# Refining a Minibinder Against a CBS Domain-Containing Protein

The starting design is an 89-residue minibinder that lays its second and third helices against a CBS domain-containing protein from a Nitrospinota bacterium.

Target sequence: MSDFKTLLAVGDLVTQNVVQISGNETIKAGVKKMSEQNVSSLLVVDGNGHLTGIVTERDVVYRCVAVDVDANTTSISQIMTGNPVSIAADESIFEARNTMMAKKLNHLIVVKDNKPIGVLTSQAVLGS

Starting binder sequence: SPKYSEEEIIEMLDELEIEIDEAKYLLKNGDPSFLKQAVKVEDMLFELYEEVQGNRILRRRYYRLRRERSEILQEFRRRREEEEDDDDQ

Here is the predicted structure of the unmutated complex.
């Protein structure tokens, strides 16, 4: 259809940082970070800083507290949701819109070299 | 076959030029609405891309405007990089 190659990329539109944590850190450390940063979720990264998952307060309640997992010794990676939907920072706003529509998402995690750099909202990619 | 007449394409290019000038103005003044304007310009460039391919004069004008857009985006990225360095210190 179109060979149009845009210079305006999703990385240009990122205005929100998302708090990160290593998957090797304990659940307790994750909960402390959520509290200290006043957030309900964390992006999970590996030892190279690559995005591996997302963990929420709900995950802590249901996958740690409800099943009597020891938050002081169990890692974040054991309760996280893996393979979250993401988009490369150099992708077009049109690809972002297509992904959001196809997956019925209002937000996408933006990555550069597999490392999260922020979150793109549907509002940021809407034209006027 | 084209979606628009040649006259309509010329009018769209005239409008695109105006919107690019608005993007320059917003960037120069540090106006936070710059990104929304940049998205608007990108959409207009996308809409015109196929329409100008069959006419050398319209194509030349289109790519001149597209280059102007590219320079604006490069300047935006340069300014954003400076702001990030300041925040890190």
């Amino acid at each position: 259809m179109s060979d149009f190659k845009t210079l305006l990329a999703v990385g240009d539109l990122v205005t929100q940082n998302v708090v990160q944590i290593s998957g090797n850190e304990t659940i307790k450390a994750g909960v402390k970070k959520m509290s200290e940063q006043n957030v309900s979720s964390l992006l999970v990264v590996d030892g190279n800083g690559h995005l591996t998952g997302i963990v929420t307060e709900r995950d802590v309640v249901y996958r740690c507290v409800a099943v009597d997992v020891d938050a002081n010794t169990t890692s974040i990676s054991q309760i996280m949701t893996g393979n979250p939907v993401s988009i490369a920072a150099d992708e077009s706003i049109f690809e972002a819109r297509n992904t959001m529509m196809a997956k019925k998402l209002n937000h996408l995690i933006v990555v550069k070299d597999n490392k999260p750099i922020g979150v793109l909202t549907s509002q940021a990619v809407l034209g006027s | 076959s084209p979606k628009y007449s040649e006259e309509e394409i010329i009018e769209m290019l005239d409008e695109l030029e105006i919107e690019i000038d608005e993007a320059k103005y917003l960037l120069k003044n540090g106006d936070p609405s710059f990104l929304k304007q940049a998205v608007k310009v990108e959409d207009m460039l996308f809409e015109l891309y196929e329409e100008v391919q069959g006419n050398r004069i319209l194509r030349r004008r289109y790519y001149r405007l597209r280059r102007e857009r590219s320079e604006i985006l490069q300047e935006f990225r340069r300014r954003r990089e400076e702001e990030e360095d300041d925040d890190d210190q």

Helix 2 covers the target's hydrophobic Phe4, Leu8, Leu13 and Phe94 and forms a salt bridge with its Arg97. Helix 3 follows the target's N-terminal stretch from Phe4 to Asp12. All structures and binding outcomes here are computed predictions, and none has been measured.

Each design mutates the baseline, the best binder so far.

## Design 1: Leu45→Phe/Arg66→Met

Leu45 in helix 2 and Arg66 in helix 3 both touch the target's Phe4, and Arg66 also hydrogen-bonds to the target backbone at Lys5. The pair of mutations is predicted to improve binding and enters the baseline. Both new side chains meet Phe4. A more hydrophobic surround for that ring may outweigh the lost hydrogen bond, though their separate contributions are unknown.

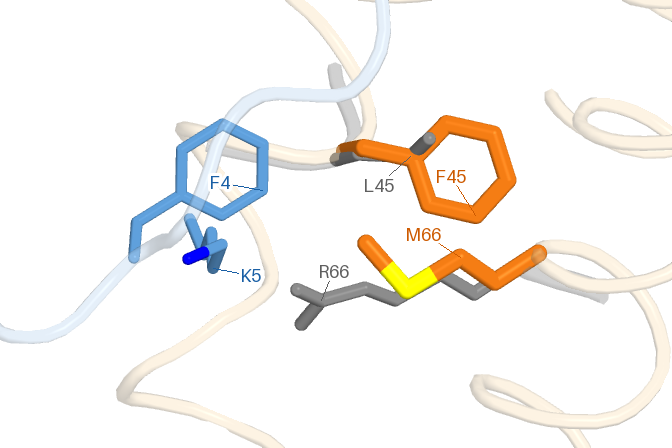
Arg66→Met and Leu45→Phe beside target Phe4 and Lys5, with old side chains gray, new ones orange and target residues blue. Throughout, dashed lines are the polar contacts of just the one model drawn; the text goes by what most predictions agree on, which may be fewer bonds.

## Design 2: Ser70→Lys

Ser70, in helix 3, only grazes the target's Leu7. The lysine variant comes out ahead in the prediction and becomes the baseline. Lys70 and the binder's Met66 now both rest against Leu7, suggesting that lysine's long aliphatic stem supplies cover that serine cannot.

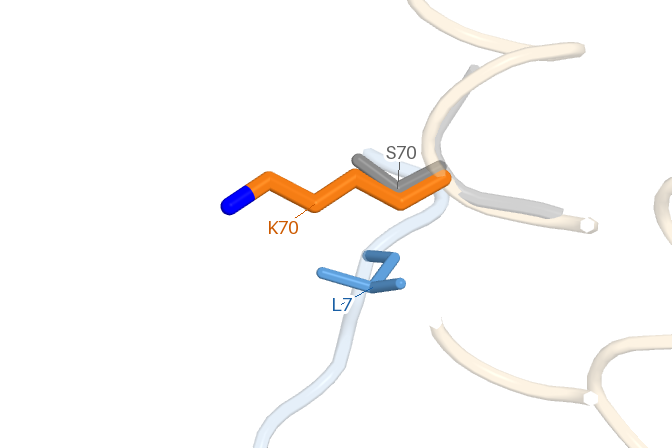
Ser70→Lys beside target Leu7.

## Design 3: Leu35→Glu/Ala38→Leu/Phe46→Leu/Glu50→Asp

Along helix 2, Leu35 touches target Leu13, Ala38 target Leu8, and Phe46 target Phe4 and Phe94, while Glu50 brushes target Ser2. This design is expected to be a much weaker binder, and it has no reliable placement. Charge beside Leu13 or crowding at Leu8 could be responsible.

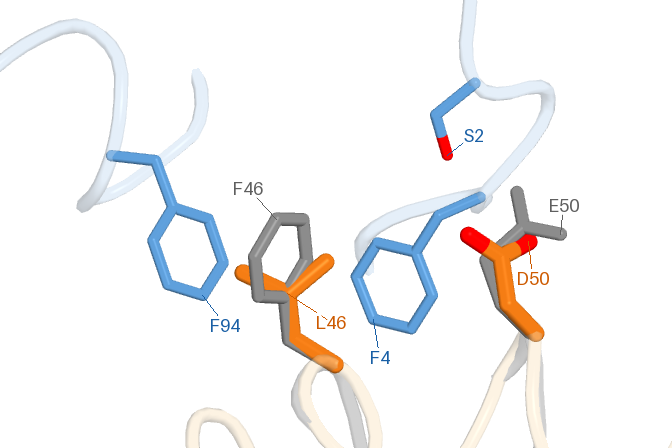
Phe46→Leu and Glu50→Asp overlaid on the earlier pose, with target Ser2, Phe4 and Phe94.

## Design 4: Phe46→Ala

Phe46 lies against the target's Phe4 and Phe94 rings. Trimming it to alanine is predicted to impair binding severely. Ala46 still touches both, and binder Val39 gains target Ile93, but the binder's Glu42 loses its packing with target Phe4, Thr6 and Ile93. The ring may help hold this glutamate in position.

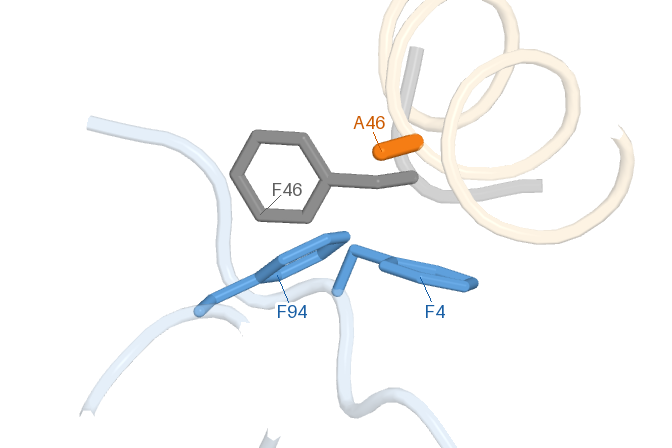
Phe46→Ala with target Phe4 and Phe94.

## Design 5: Lys36→Glu/Phe46→Met

Lys36, in helix 2, has no lasting target contact in this baseline, whereas Phe46 meets target Phe4 and Phe94. The variant is predicted to bind more weakly. Glu36 stays clear and Met46 keeps both partners, so contacts alone do not explain the decline.

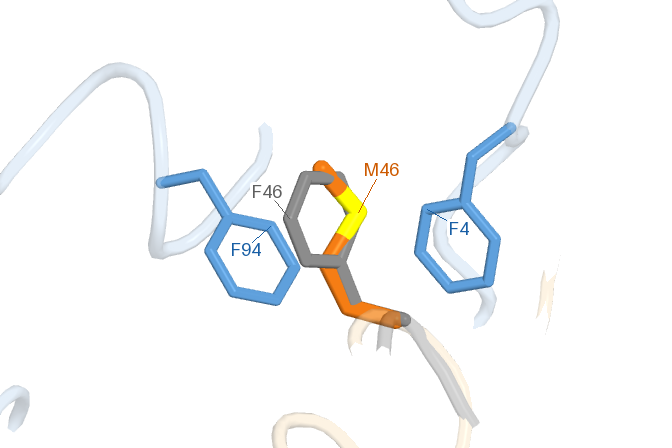
Phe46→Met with target Phe4 and Phe94.

## Design 6: Lys36→Gln/Phe46→Tyr

The same free lysine and contacting ring are mutated again. Predicted binding is essentially unchanged, and the baseline stays. Gln36 remains unengaged; Tyr46 keeps target Phe4 and Phe94 and adds Met1, while binder Glu42 loses target Phe4. One aromatic ring seems able to replace the other.

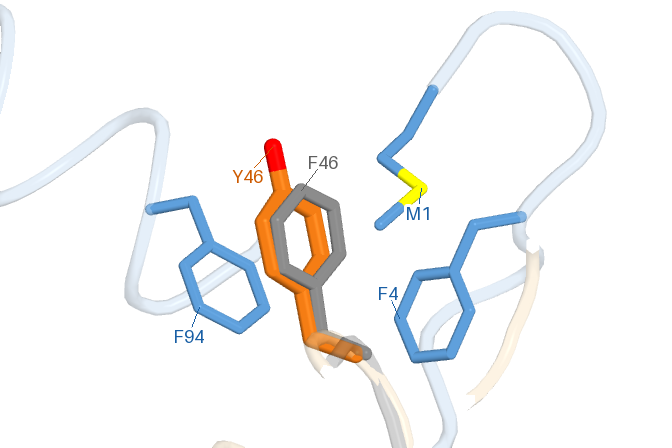
Phe46→Tyr with target Met1, Phe4 and Phe94.

## Design 7: Lys40→Arg/Glu42→Val/Phe46→His/Glu50→Asp

In helix 2, Glu42 touches target Phe4, Leu8, Ile93 and Phe94 and hydrogen-bonds to Thr6. Phe46 shares the two rings, while Lys40 and Glu50 make little or no contact. The design comes out far behind in the prediction, with no dependable binding arrangement. Disturbing the central positions 42 and 46 is a plausible cause, though not an isolated one.

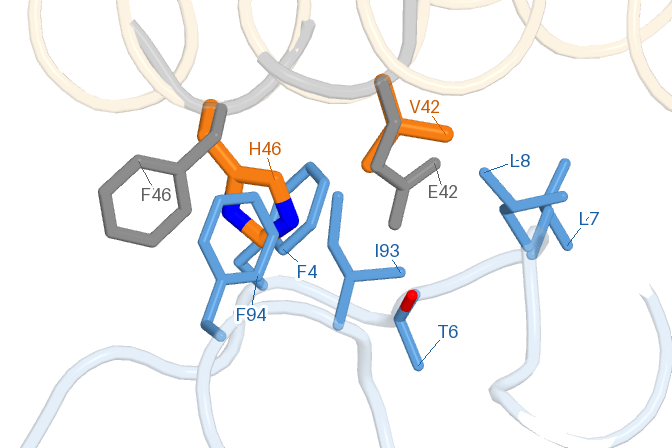
Glu42→Val and Phe46→His overlaid on the earlier pose, near target Phe4, Thr6, Ile93 and Phe94.

## Design 8: Asp43→Leu

Asp43, in helix 2, forms the salt bridge with target Arg97. Leucine is predicted to impair binding greatly. It touches target Phe94, but the bridge is gone and binder Glu42 loses packing with target Phe4, Thr6 and Ile93. The charge pair probably anchors the helix in a way that added hydrophobic contact cannot.

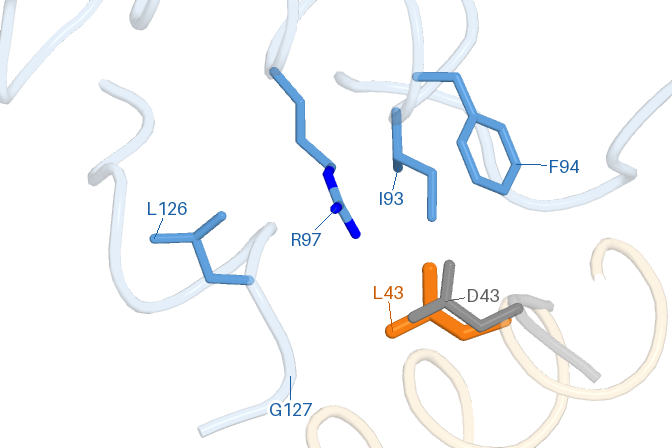
Asp43→Leu near target Ile93, Phe94 and Arg97.

## Design 9: Glu42→Thr

Glu42 reaches across the target's hydrophobic patch to hydrogen-bond with its Thr6. With threonine, the design is expected to be a far weaker binder, and its position on the target is uncertain. In these surroundings, the shorter side chain may be unable to replace glutamate's contacts.

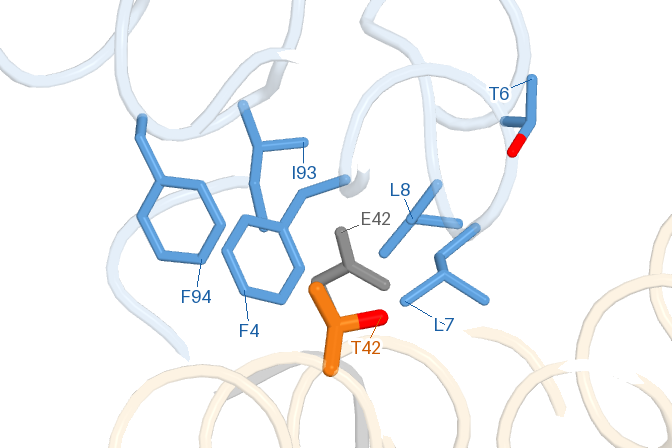
Glu42→Thr near target Phe4, Thr6, Leu8, Ile93 and Phe94.

## Design 10: Lys36→Ala/Glu42→Thr/Phe46→Ala/Arg69→Gln

Lys36 is unengaged, Glu42 and Phe46 cover the patch around target Phe4 and Phe94, and Arg69 in helix 3 touches target Leu7. Together the mutations are predicted to improve binding, and all four join the baseline.

Ala36 now touches target Gly127, Thr42 meets target Ile93 and Phe94, and Ala46 and Gln69 keep their predecessors' partners. Binder Phe45 shifts from target Phe4 to Leu7, Tyr49 trades target Asp3 for Ser2, and Tyr63 picks up Asp3.

Glu42→Thr and Phe46→Ala are each strongly unfavorable alone in the predictions. Shrinking both, a helical turn apart, may let the helix settle differently, although the other two mutations could also contribute.

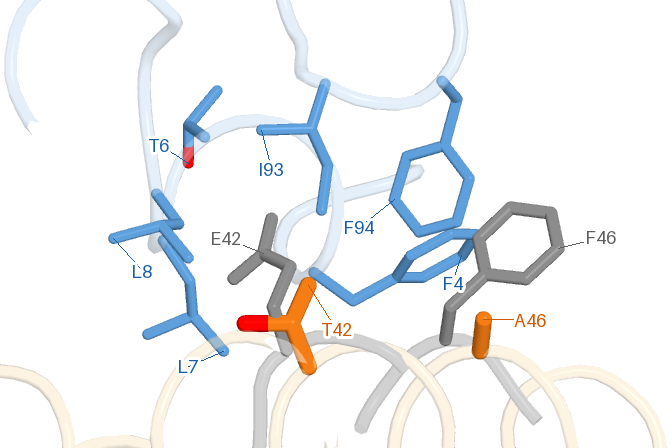
Glu42→Thr and Phe46→Ala near target Phe4, Thr6, Ile93 and Phe94.

## Design 11: Ala46→Gln/Glu84→Asp

Ala46 touches target Phe4 and Phe94; Glu84, late in helix 3, makes no persistent contact. The prediction is about level, so neither mutation is kept. Gln46 retains both rings and Asp84 stays free, suggesting that position 46 has room for a flexible polar side chain.

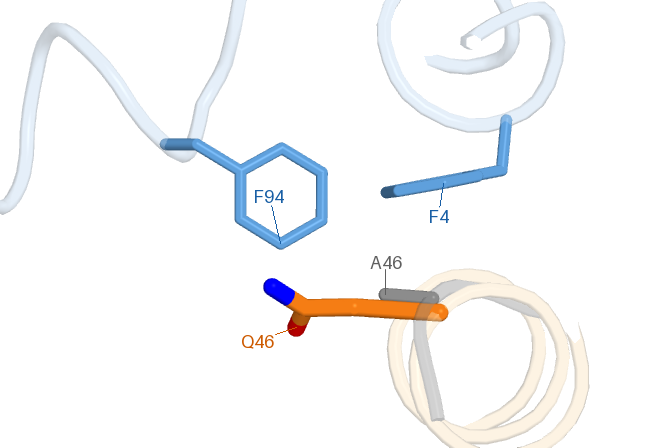
Ala46→Gln with target Phe4 and Phe94.

## Design 12: Leu73→Pro

Leu73, in helix 3, rests on target Leu7 and Leu8. The proline variant is predicted to bind far more weakly. Pro73 keeps only Leu7, and contacts shift along helix 2, where Val39 also loses target Leu8. Proline lacks a backbone amide hydrogen and probably distorts the helix.

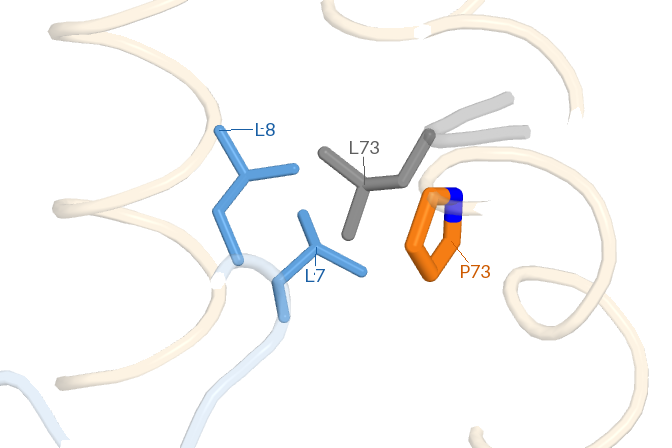
Leu73→Pro with target Leu7 and Leu8.

## Design 13: Gln69→Lys

Gln69 lies against target Leu7. Lysine comes out well behind in the prediction, by a large margin. The binder adopts a different pose, with Lys69 hydrogen-bonding to the target's Val65 backbone and forming a salt bridge with its Asp68. These contacts belong to another site and do not explain why the original one loses favor.

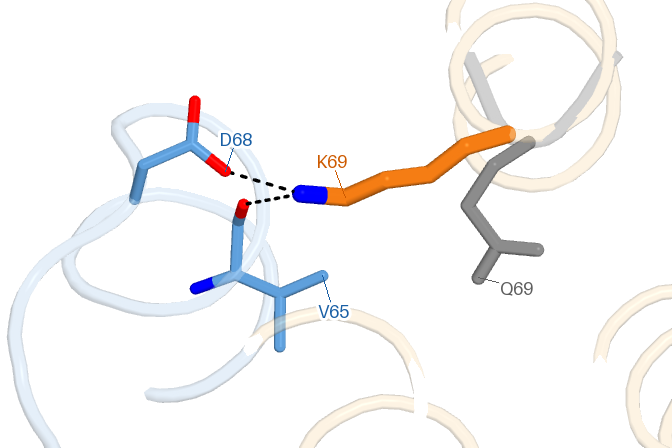
Gln69→Lys with the old binder overlaid on the new pose, beside target Val65 and Asp68.

## Design 14: Ala46→Val

Ala46 faces target Phe4 and Phe94. Valine is predicted to impair binding, although it touches the same rings. Since the longer glutamine is tolerated, size is an unlikely cause; valine's β-branch may fit poorly or strain the helix.

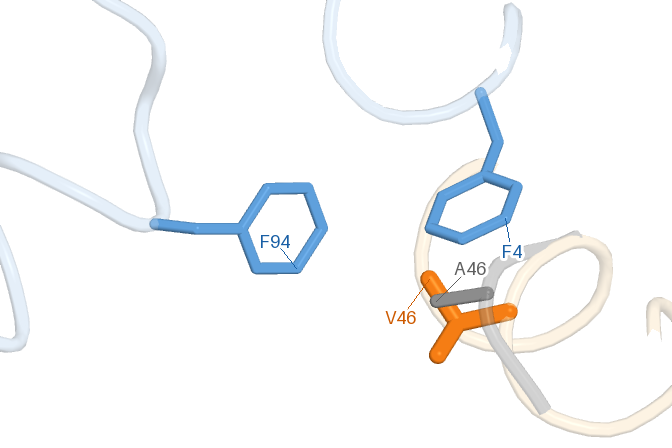
Ala46→Val with target Phe4 and Phe94.

## Design 15: Ala46→Gly/Tyr49→Asn/Phe76→Glu/Arg77→Tyr

In helix 2, Ala46 touches target Phe4 and Phe94, and Tyr49 target Ser2 and Phe4. In helix 3, Phe76 rests on target Asp12, while Arg77 forms a salt bridge with it and hydrogen-bonds to the target's Leu7 backbone. A much weaker binder is expected.

Gly46 only skims Phe4, Asn49 loses Ser2, and Glu76 disengages. Tyr77 hydrogen-bonds to Asp12 but offers no charge, and binder Arg80 loses its bond to the target's Gly11 backbone. The losses probably accumulate.

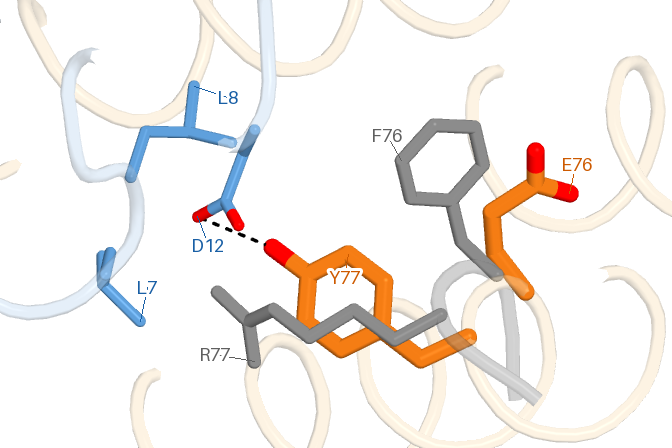
Arg77→Tyr and Phe76→Glu near target Leu7, Leu8 and Asp12.

## Design 16: Ala38→Arg/Lys70→Phe

Ala38 touches target Leu8, and Lys70 target Leu7. These mutations are predicted to impair binding sharply, leaving no trustworthy model of the complex. Either bulky residue could crowd the interface. Design 3 also enlarges position 38, which hints at limited room there.

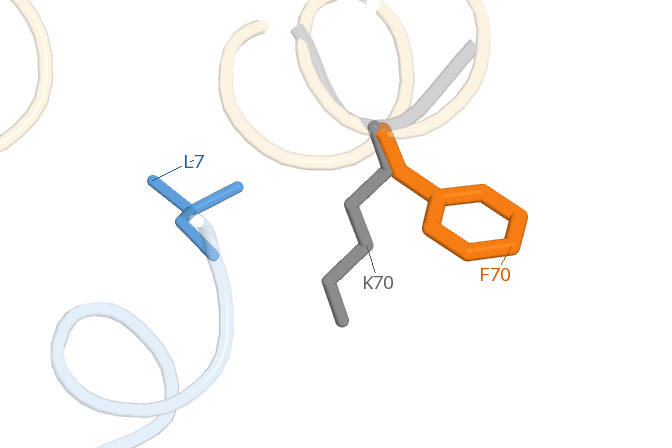
Lys70→Phe overlaid on the earlier pose, beside target Leu7.

## Design 17: Ala46→Arg

Ala46 again starts against target Phe4 and Phe94. Arginine leaves predicted binding much the same and is not retained. It touches both rings but brings its positive charge near target Arg97, while binder Tyr63 moves from target Asp3 to Met1 and Ser2. Packing gains and repulsion may cancel.

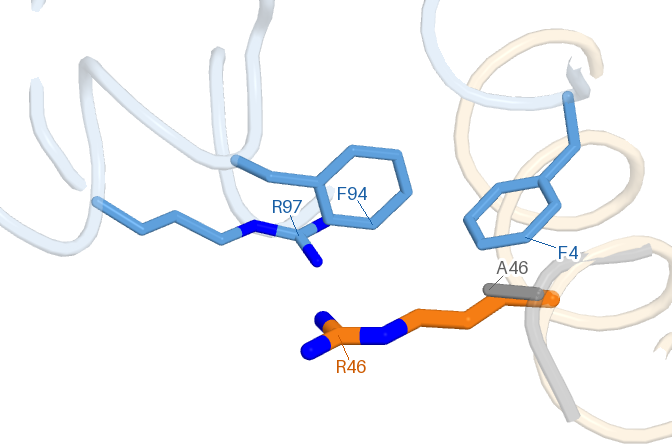
Ala46→Arg with target Phe4, Phe94 and Arg97.

## Design 18: Val39→Ile/Tyr49→His/Tyr62→Trp/Arg77→Leu

Val39 touches target Leu8, Leu13 and Gly127, and Tyr49 target Ser2 and Phe4. Tyr62 in helix 3 grazes target Phe4, and Arg77 engages target Asp12 and the Leu7 backbone. The design is predicted to bind much more weakly.

Ile39 adds target Ile93 and Trp62 meets Phe4, but His49 loses Ser2 and Leu77 merely rests against Asp12. As in Design 15, binder Arg80 lets go of target Gly11. The missing salt bridge is a likely cause, though both designs also replace Tyr49.

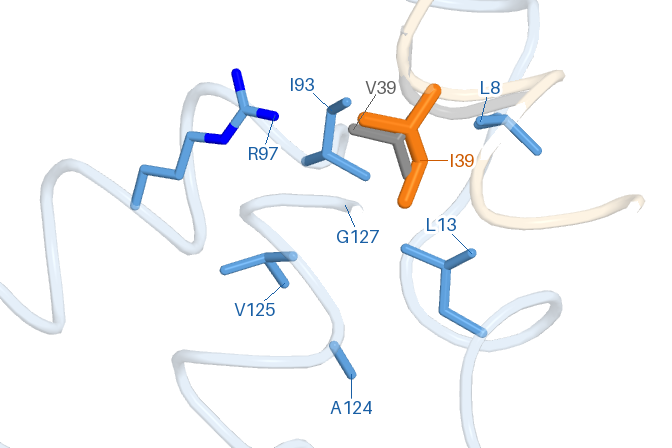
Val39→Ile near target Leu8, Leu13, Ile93 and Gly127.

## Design 19: Tyr63→Ile

Tyr63, in helix 3, touches target Asp3. The isoleucine variant is roughly even in the prediction, and the baseline stands. Ile63 makes no sustained contact, so this peripheral interaction appears dispensable.

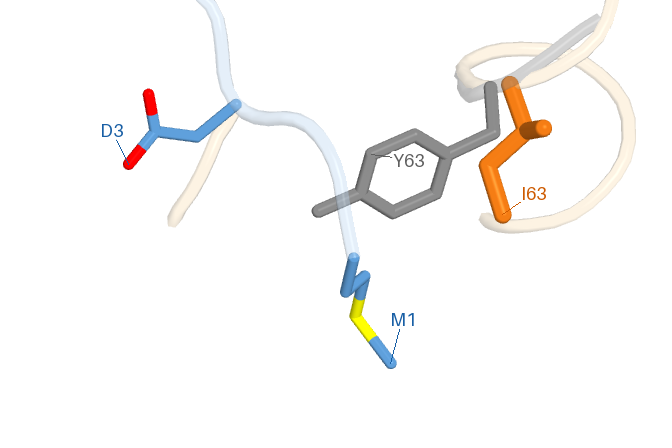
Tyr63→Ile near target Met1 and Asp3.

## The final design

Design 10 is the best overall. It carries Lys36→Ala/Glu42→Thr/Leu45→Phe/Phe46→Ala/Arg66→Met/Arg69→Gln/Ser70→Lys, has a confidently modelled interface, and is predicted to bind far more tightly than the starting design.

Final binder sequence: SPKYSEEEIIEMLDELEIEIDEAKYLLKNGDPSFLAQAVKVTDMFAELYEEVQGNRILRRRYYRLMREQKEILQEFRRRREEEEDDDDQ

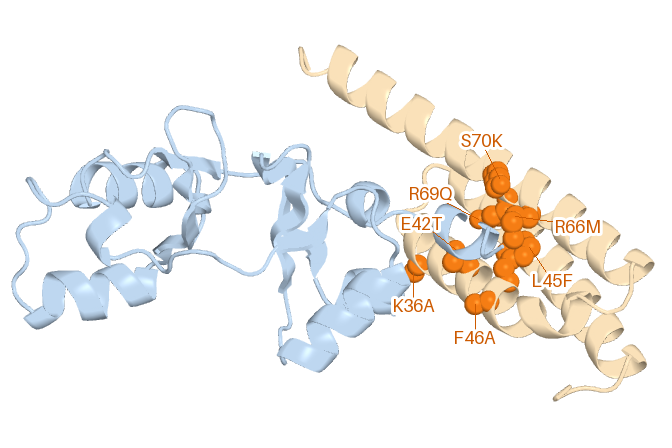
The final complex, with the target pale blue, the binder pale orange and side chains that differ from the start as orange spheres.

## What this target wants from a binder

The predictions favor nonpolar cover for the target's Phe4, Leu7, Leu8 and Leu13. Binder Phe45, Met66, Leu73 and the stems of Gln69 and Lys70 surround Leu7, Met66 and Tyr49 meet Phe4, and Leu35, Ala38 and Val39 cover Leu8 and Leu13.

Facing target Ile93 and Phe94, binder positions 42 and 46 are best chosen together. The favored design pairs threonine with alanine, alongside Ala36 and Gln69, and tolerates glutamine or arginine at 46 without predicted gain.

Charge complementarity completes the modelled interface: an acid at binder position 43 for target Arg97, and arginines at 77 and 80 for target Asp12 and the nearby backbone.

The predictions disfavor trading the Asp43 salt bridge for hydrophobic contact, and placing proline at 73, lysine at 69 or valine at 46. Less directly, they warn against bulk at 38 and replacing Arg77 or Tyr49.